# Redesigning a minibinder against a BFN domain-containing protein

The target was a BFN domain-containing protein from Thermotogae.

Target sequence: MRKAWVKTLALDRVSNTPVVILGIEGTNRVLPIWIGACEGHALALAMEKMEFPRPLTHDLLLSVLESLEARVDKVIIHSLKDNTFYATLVIRDLTYTDEEDEEAALIDIDSRPSDAIILAVKTGAPIFVSDNLVEKHSIELEVNETQDEEEEFKKFVENLNIDTFKQMIEKKREEDEEGES

Starting binder: MPDEEVKKAARRAFYALMYLLARGSSSEEINAFVALVEAFADENPPDLVRLYRVPVDDHELLILEARQ

Predicted starting complex, target first:
Amino acid sequence: MRKAWVKTLALDRVSNTPVVILGIEGTNRVLPIWIGACEGHALALAMEKMEFPRPLTHDLLLSVLESLEARVDKVIIHSLKDNTFYATLVIRDLTYTDEEDEEAALIDIDSRPSDAIILAVKTGAPIFVSDNLVEKHSIELEVNETQDEEEEFKKFVENLNIDTFKQMIEKKREEDEEGES
Amino acid sequence: MPDEEVKKAARRAFYALMYLLARGSSSEEINAFVALVEAFADENPPDLVRLYRVPVDDHELLILEARQ
Repeated sequence: MRKAWVKTLALDRVSNTPVVILGIEGTNRVLPIWIGACEGHALALAMEKMEFPRPLTHDLLLSVLESLEARVDKVIIHSLKDNTFYATLVIRDLTYTDEEDEEAALIDIDSRPSDAIILAVKTGAPIFVSDNLVEKHSIELEVNETQDEEEEFKKFVENLNIDTFKQMIEKKREEDEEGES
Repeated sequence: MPDEEVKKAARRAFYALMYLLARGSSSEEINAFVALVEAFADENPPDLVRLYRVPVDDHELLILEARQ
């Protein structure tokens, strides 16, 4: 499994629906997950850490967990079936005291990805994505700009004669400065 | 506008868009608000606010990024 985070919320212009953009740790890949309009709003509130005088639904759920001496341990986005993503909300029972089997304190709850992600954002619990979903359904961002810059530099060098190229290499530091202006 | 006010406005615009979706606003209202967001992004430096259009299959994702 790969660790992930909520990079941003997006709008799908075809359906006018919210899309969670999960960044995949250690990569430039993201996993887009379509969610409901109400859940997109709730996630936006959680990301902005907005406070309200009355508890919202996800705040109420966390209060119930706290009252039962439990907390969100982690969230796992694990499968896609019939165009629907599936998540597991992993709850830790804090009243469980068997030190030899800490996994016995964990409770797996089937959840919509939207609710699980909102709870993870509100609690700081880690989000994980299965390797299968990363391989099959993640997309890459910002790759084409980097490739274009390197290809243009290669063409520039190939059009120079050998003596001019040597002079340019001796005067220039490494090529990191050219394309940033 | 000061840079921090631009970044704050971008986050508020994104929150407002999510609110409009949640309350069941019409496609025409959503499109009008998106046009305002697009104009806002165009009026500001890309190191403060960036607007991405990312194709995914037969969909197009609109991403508004406020740099922190």

Every structure and outcome here was computed, and none was confirmed by experiment.

## Trial 1: Phe14Met

Phe14, in the binder's first helix, rested against the target's Leu9. With methionine there, the design was predicted to bind more tightly and became the incumbent, the best design so far.

The binder shifted, Met14 met the target's Ala10, and the binder's Ile63 lost that same contact. A flexible hydrophobic chain may fit against this target strand more easily than a rigid ring.

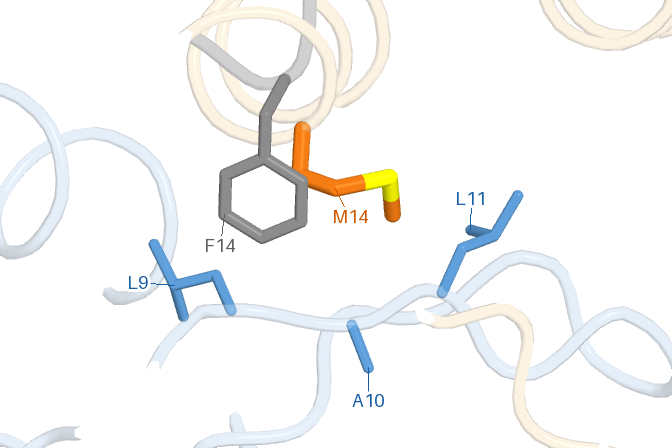
Phe14Met beside target Leu9, Ala10 and Leu11, with the old side chain gray, the new one orange and target residues blue. The close-ups each come from a single predicted structure, whose polar contacts are dashed; a bond that most other predictions lack is treated as absent in the text.

## Trial 2: Met18Arg

One helical turn along, Met18 lay against the target's Leu9, Pro18, Gly40, His41 and Ala44. Swapping in arginine gave a design predicted to bind far more weakly.

It had no reliable placement on the target. This largely nonpolar patch probably cannot compensate for burying a charge.

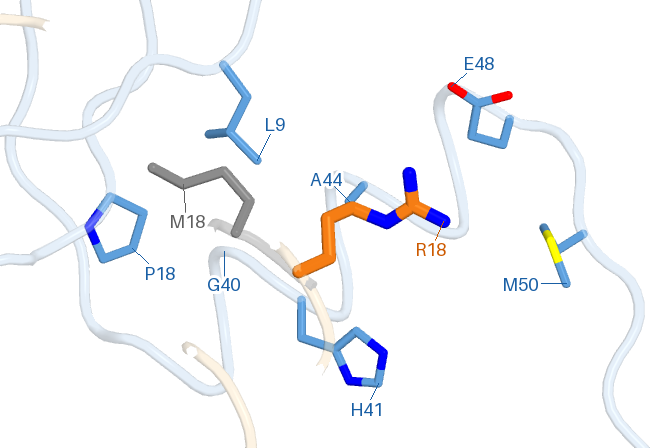
Met18Arg with target Leu9, Pro18, Gly40, His41 and Ala44.

## Trial 3: Tyr15Arg, Tyr19Ala and Val37Met

In the incumbent's first helix, Tyr15 touched the target's Ala44 and Tyr19 its His41. Val37, in the second helix, had no consistent partner. Tighter binding was predicted, and all three mutations were carried forward.

In a shifted pose, Arg15 lay along the target's Ala44, Leu45, Glu48 and Met50, forming a salt bridge with Glu48. Ala19 still reached His41, Met37 stayed out of contact, and the binder's Met14 picked up Leu9. Arginine plausibly suits this spot because its stem can cover nonpolar surface while its tip pairs with an acid, though its contribution was not isolated.

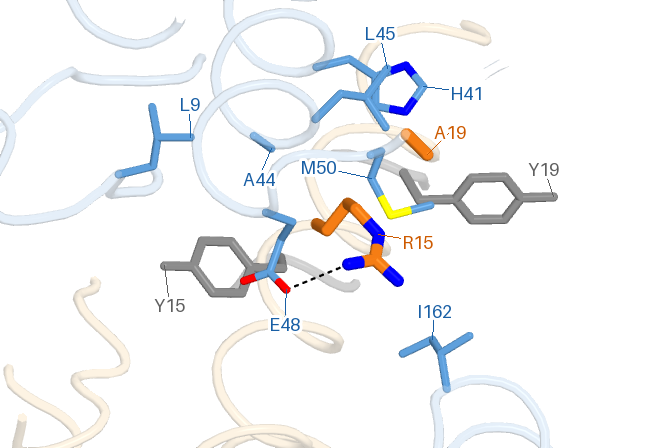
Tyr15Arg and Tyr19Ala with target His41, Ala44, Leu45, Glu48 and Met50.

## Trial 4: Val6Pro, Leu36Glu, Arg50Tyr and Leu61Asn

Leu61, on the binder's second strand, sat against the target's Asp12, Val19 and Trp34, while the other three residues made no regular contact. This variant was predicted to bind much more weakly.

Its position on the target was uncertain. Asparagine may be too polar for Val19 and Trp34, but proline could also have disturbed the binder's first helix.

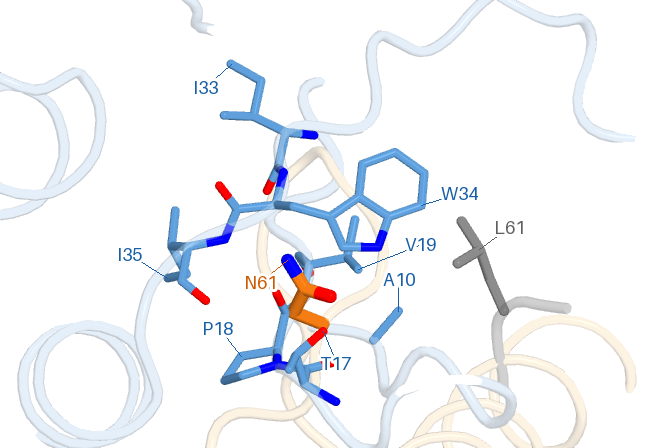
Leu61Asn, superposed on the earlier pose, near target Val19 and Trp34.

## Trial 5: Asp3Glu, Phe33Asp, Val34Glu and Leu61Val

Asp3 and Phe33 had no stable partners on the target. Val34, in the second helix, grazed the target's Leu11 and Arg13, and Leu61 occupied its site by Val19 and Trp34. The prediction was for far weaker binding.

No dependable complex emerged. Valine may be too short to replace Leu61, or the new acids may have unsettled the second helix.

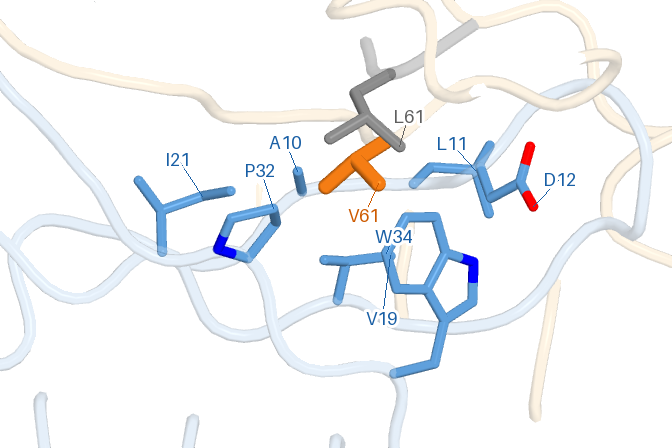
Leu61Val, superposed on the earlier pose, near target Asp12, Val19 and Trp34.

## Trial 6: Met14Phe

Met14 now touched the target's Leu9 and Ala10. Restoring phenylalanine produced a design predicted to bind more weakly, so methionine stayed.

Phe14 reached the same residues, and as the binder moved, its Arg50 gained a hydrogen bond to the backbone of the target's Val143. These contacts do not explain the loss, but the result agreed with the first trial.

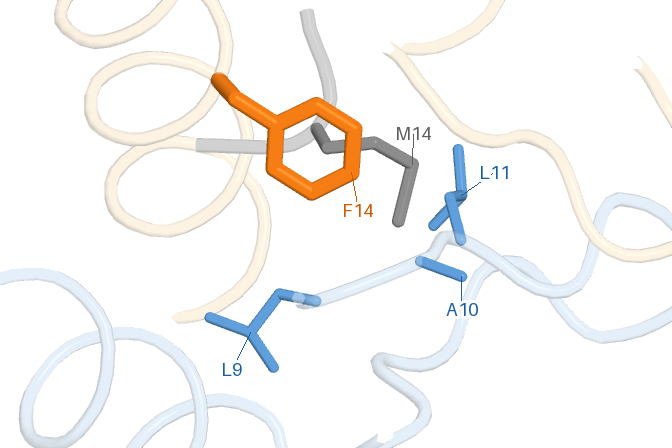
Met14Phe beside target Leu9, Ala10 and Leu11.

## Trial 7: Asp3Phe, Met14Tyr and Arg15His

Asp3 was out of contact, Met14 lay against the target's Leu9 and Ala10, and Arg15 ran along the target helix to pair with Glu48. Together, the replacements were predicted to weaken binding sharply.

Tyr14 and His15 formed hydrogen bonds to the backbones of the target's Leu9 and Ala44, respectively, while Phe3 found no partner. The salt bridge disappeared, along with contacts to Ala10 and Met50. In the altered pose, the binder's Leu21 left Pro18 and its Leu36 reached Phe165. The new hydrogen bonds apparently could not repay the losses.

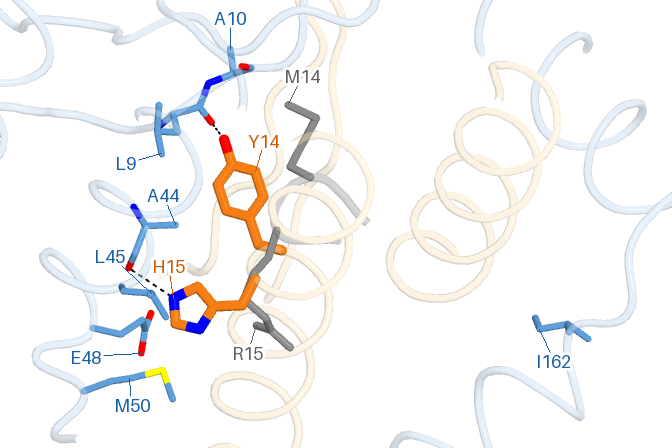
Arg15His and Met14Tyr with target Leu9, Ala10, Ala44, Leu45, Glu48 and Met50.

## Trial 8: Phe33Glu, Leu36Tyr, Glu65Asp and Arg67Lys

Glu65, on the second strand, formed a salt bridge with the target's Lys7. Phe33 and Leu36 in the second helix and Arg67 near the chain's end had no lasting target contacts. The variant was predicted to bind more tightly and took over as incumbent with all four mutations.

None of the new residues held a contact with the target. The binder moved, the Lys7 bridge vanished and the binder's Met14 lost Ala10, leaving the gain unexplained by contacts.

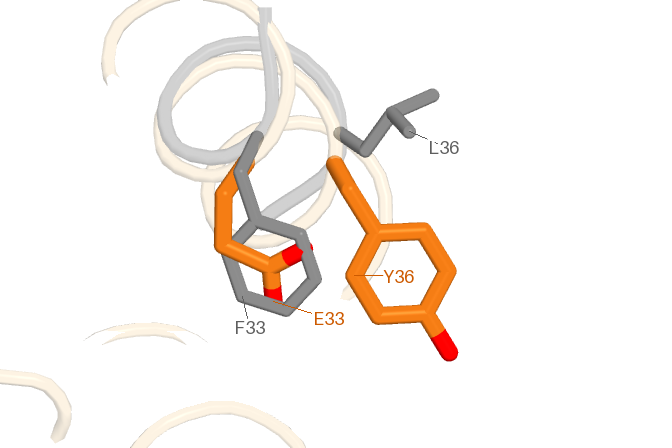
Leu36Tyr and Phe33Glu, with no target residue close enough to draw.

## Trial 9: Ala19Pro, Ile30Ala, Asn31Leu and Leu61Arg

Ala19 touched the target's His41, Ile30 its Asn16, and Leu61 its Asp12, Val19 and Trp34. Asn31 made a hydrogen bond to the target's Arg13. Predicted binding was far weaker after these mutations.

The binder could not be placed with confidence. Proline strains a helix, leucine cannot make Asn31's side-chain hydrogen bond, and arginine brings charge to a hydrophobic site, so several causes were possible.

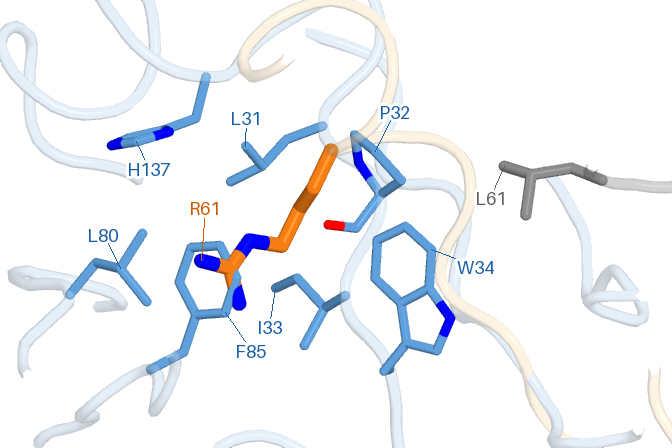
Leu61Arg, superposed on the earlier pose, near target Pro32, Ile33 and Trp34.

## Trial 10: Met18Ile, Ala19Glu, Ile30Met and Leu61Phe

Met18 spanned the patch between the target's Leu9 and His41, with Ala19 also on His41. Ile30 met the target's Asn16, and Leu61 its Asp12, Val19 and Trp34. This combination was predicted to bind much more weakly.

Ile18 lost the target's Pro18 and Ala44, Phe61 lost Trp34, and Met30 traded Asn16 for glancing contacts with Leu11 and Arg13. Glu19 kept His41. As the binder shifted, its Ala22 moved from His41 to Ala37 and its Ile63 regained Ala10. The replacements at 18, 30 and 61 were all hydrophobic, suggesting that shape matters too.

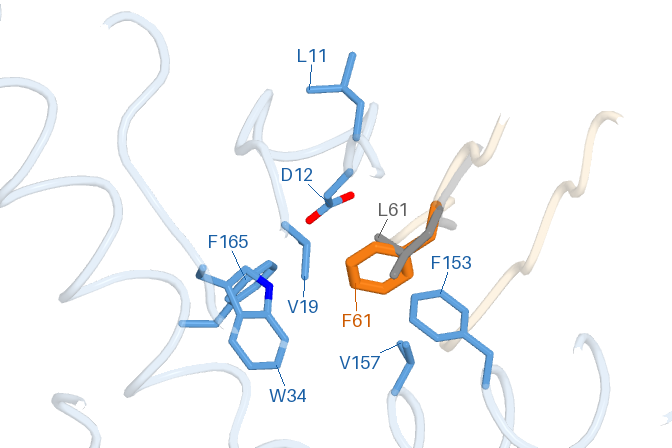
Leu61Phe with target Leu11, Asp12, Val19 and Trp34.

## Trial 11: Ala19Gly, Leu21Ile, Ala22Gly and Glu60Gln

Ala19 and Ala22 both touched the target's His41, and Leu21 lay against its Leu11, Asn16 and Pro18. Glu60 shared a backbone hydrogen bond with the target's Arg13. The variant was predicted to bind about as tightly as the incumbent, which stayed in place.

Ile21 kept leucine's partners and added Ala37, and the binder's Val56 reached Ile139. The glycines only brushed the target helix, and the binder's Met18 lost Gly40 and His41, so gains and losses may have balanced. Gln60 preserved the backbone bond, which needs no particular side chain.

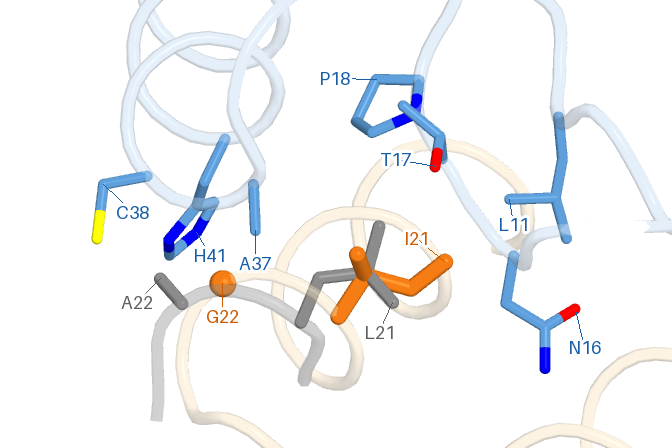
Leu21Ile and Ala22Gly with target Leu11, Asn16, Pro18, Ala37 and His41.

## Trial 12: Arg50Tyr, Leu61Gln and Leu62Tyr

Arg50, on the first strand, now formed a salt bridge with the target's Glu152. Leu61 sat by the target's Val19 and Trp34, while Leu62 touched its Leu11 and Arg13 and bonded backbone to backbone with Leu11. Far weaker binding was predicted for the trio.

The modelled complex was unreliable. Losing the charge pair, making position 61 polar and enlarging position 62 could each have contributed.

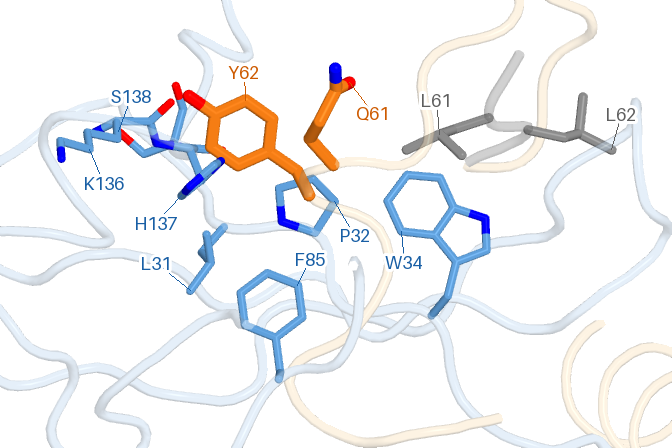
Leu61Gln and Leu62Tyr, superposed on the earlier pose, near target Leu31, Pro32 and Trp34.

## Trial 13: His59Leu

His59, on the second strand, hydrogen-bonded to the target's Asp12 and leaned against its Trp34. Leucine alone was enough for the design to be predicted to bind far more weakly.

No convincing bound arrangement remained. Histidine probably fits because it offers both a polar group to the acid and a flat ring to the tryptophan, and leucine has neither.

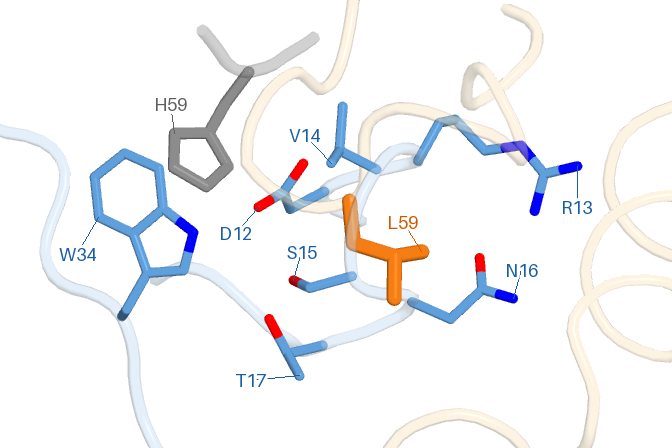
His59Leu, superposed on the earlier pose, near target Asp12 and Trp34.

## Trial 14: Arg11Ile, Glu60Lys and Leu62Arg

Arg11, in the first helix, only skimmed the target's Glu48. Glu60 and Leu62 made backbone bonds to the target's Arg13 and Leu11, respectively, and Leu62 also lay against both. The resulting design was predicted to bind much more weakly.

Where it would sit was unclear. New positive charges near the target's Arg13 may have disrupted the strand pairing, though neither was tested alone.

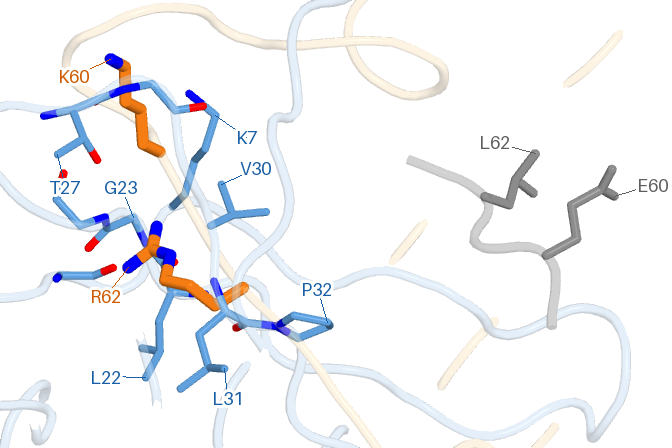
Leu62Arg and Glu60Lys, superposed on the earlier pose, near target Trp5, Lys7, Leu31 and Pro32.

## Trial 15: Arg11Ile, Leu21Ala and Leu61Ile

Arg11 lightly touched the target's Glu48, Leu21 covered its Leu11, Asn16 and Pro18, and Leu61 met its Asp12, Val19 and Trp34. With these mutations, predicted binding fell steeply.

Ile11 settled against Glu48, but Ala21 lost Pro18 and only grazed Leu11, Asn16 and Ala37. Ile61 lost Asp12. The binder shifted, its His59 exchanging Trp34 for Val14 and its Ile63 reaching Ala10. Thinner packing at 21 and a disturbed fit around Trp34 were both plausible causes.

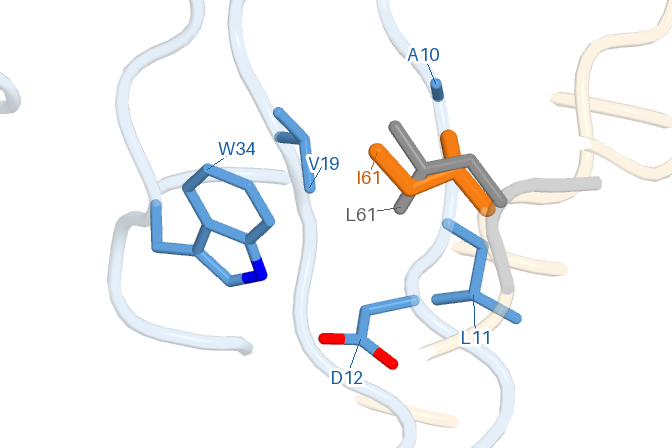
Leu61Ile with target Asp12, Val19 and Trp34.

## What this target wants from a binder

The best design came from trial 8 and was predicted to bind far more tightly than the start, with a confidently modelled interface. It carried Phe14Met, Tyr15Arg, Tyr19Ala, Phe33Glu, Leu36Tyr, Val37Met, Glu65Asp and Arg67Lys.

Final binder: MPDEEVKKAARRAMRALMALLARGSSSEEINAEVAYMEAFADENPPDLVRLYRVPVDDHELLILDAKQ

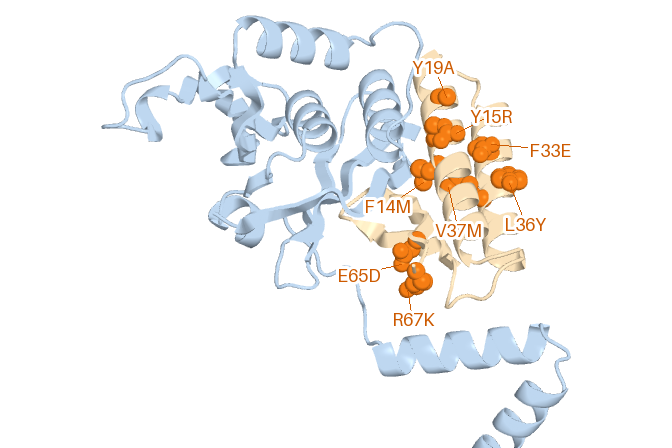
The final complex, with the target pale blue, the binder pale orange and the side chains that differ from the start as orange spheres.

On the binder's first helix, the predictions favor methionine over phenylalanine at 14, by the target's Leu9, and methionine over arginine at 18, in the nonpolar patch beside His41. Evidence from combined mutations supports arginine at 15 to pair with the target's Glu48, small residues at 19 and 22 facing His41, and leucine or isoleucine at 21 against Leu11 and Pro18.

On the second strand, they favor histidine at 59 for the target's Asp12 and Trp34, leucine at 61 against Val19 and Trp34, and intact backbone pairing from 60 and 62 to Arg13 and Leu11. Every design that replaced Leu61 fared far worse, though each carried other mutations too. The binder's Ile30, Asn31 and Val34 added contacts around the target's Asn16 and Arg13, and its Arg50 and Val54 reached Glu152 and Leu141, but none was tested alone.

The predictions argue against burying charge at 18 or removing the polar ring at 59 and, less conclusively, against shrinking 21, changing 61 or crowding positive charge beside the target's Arg13.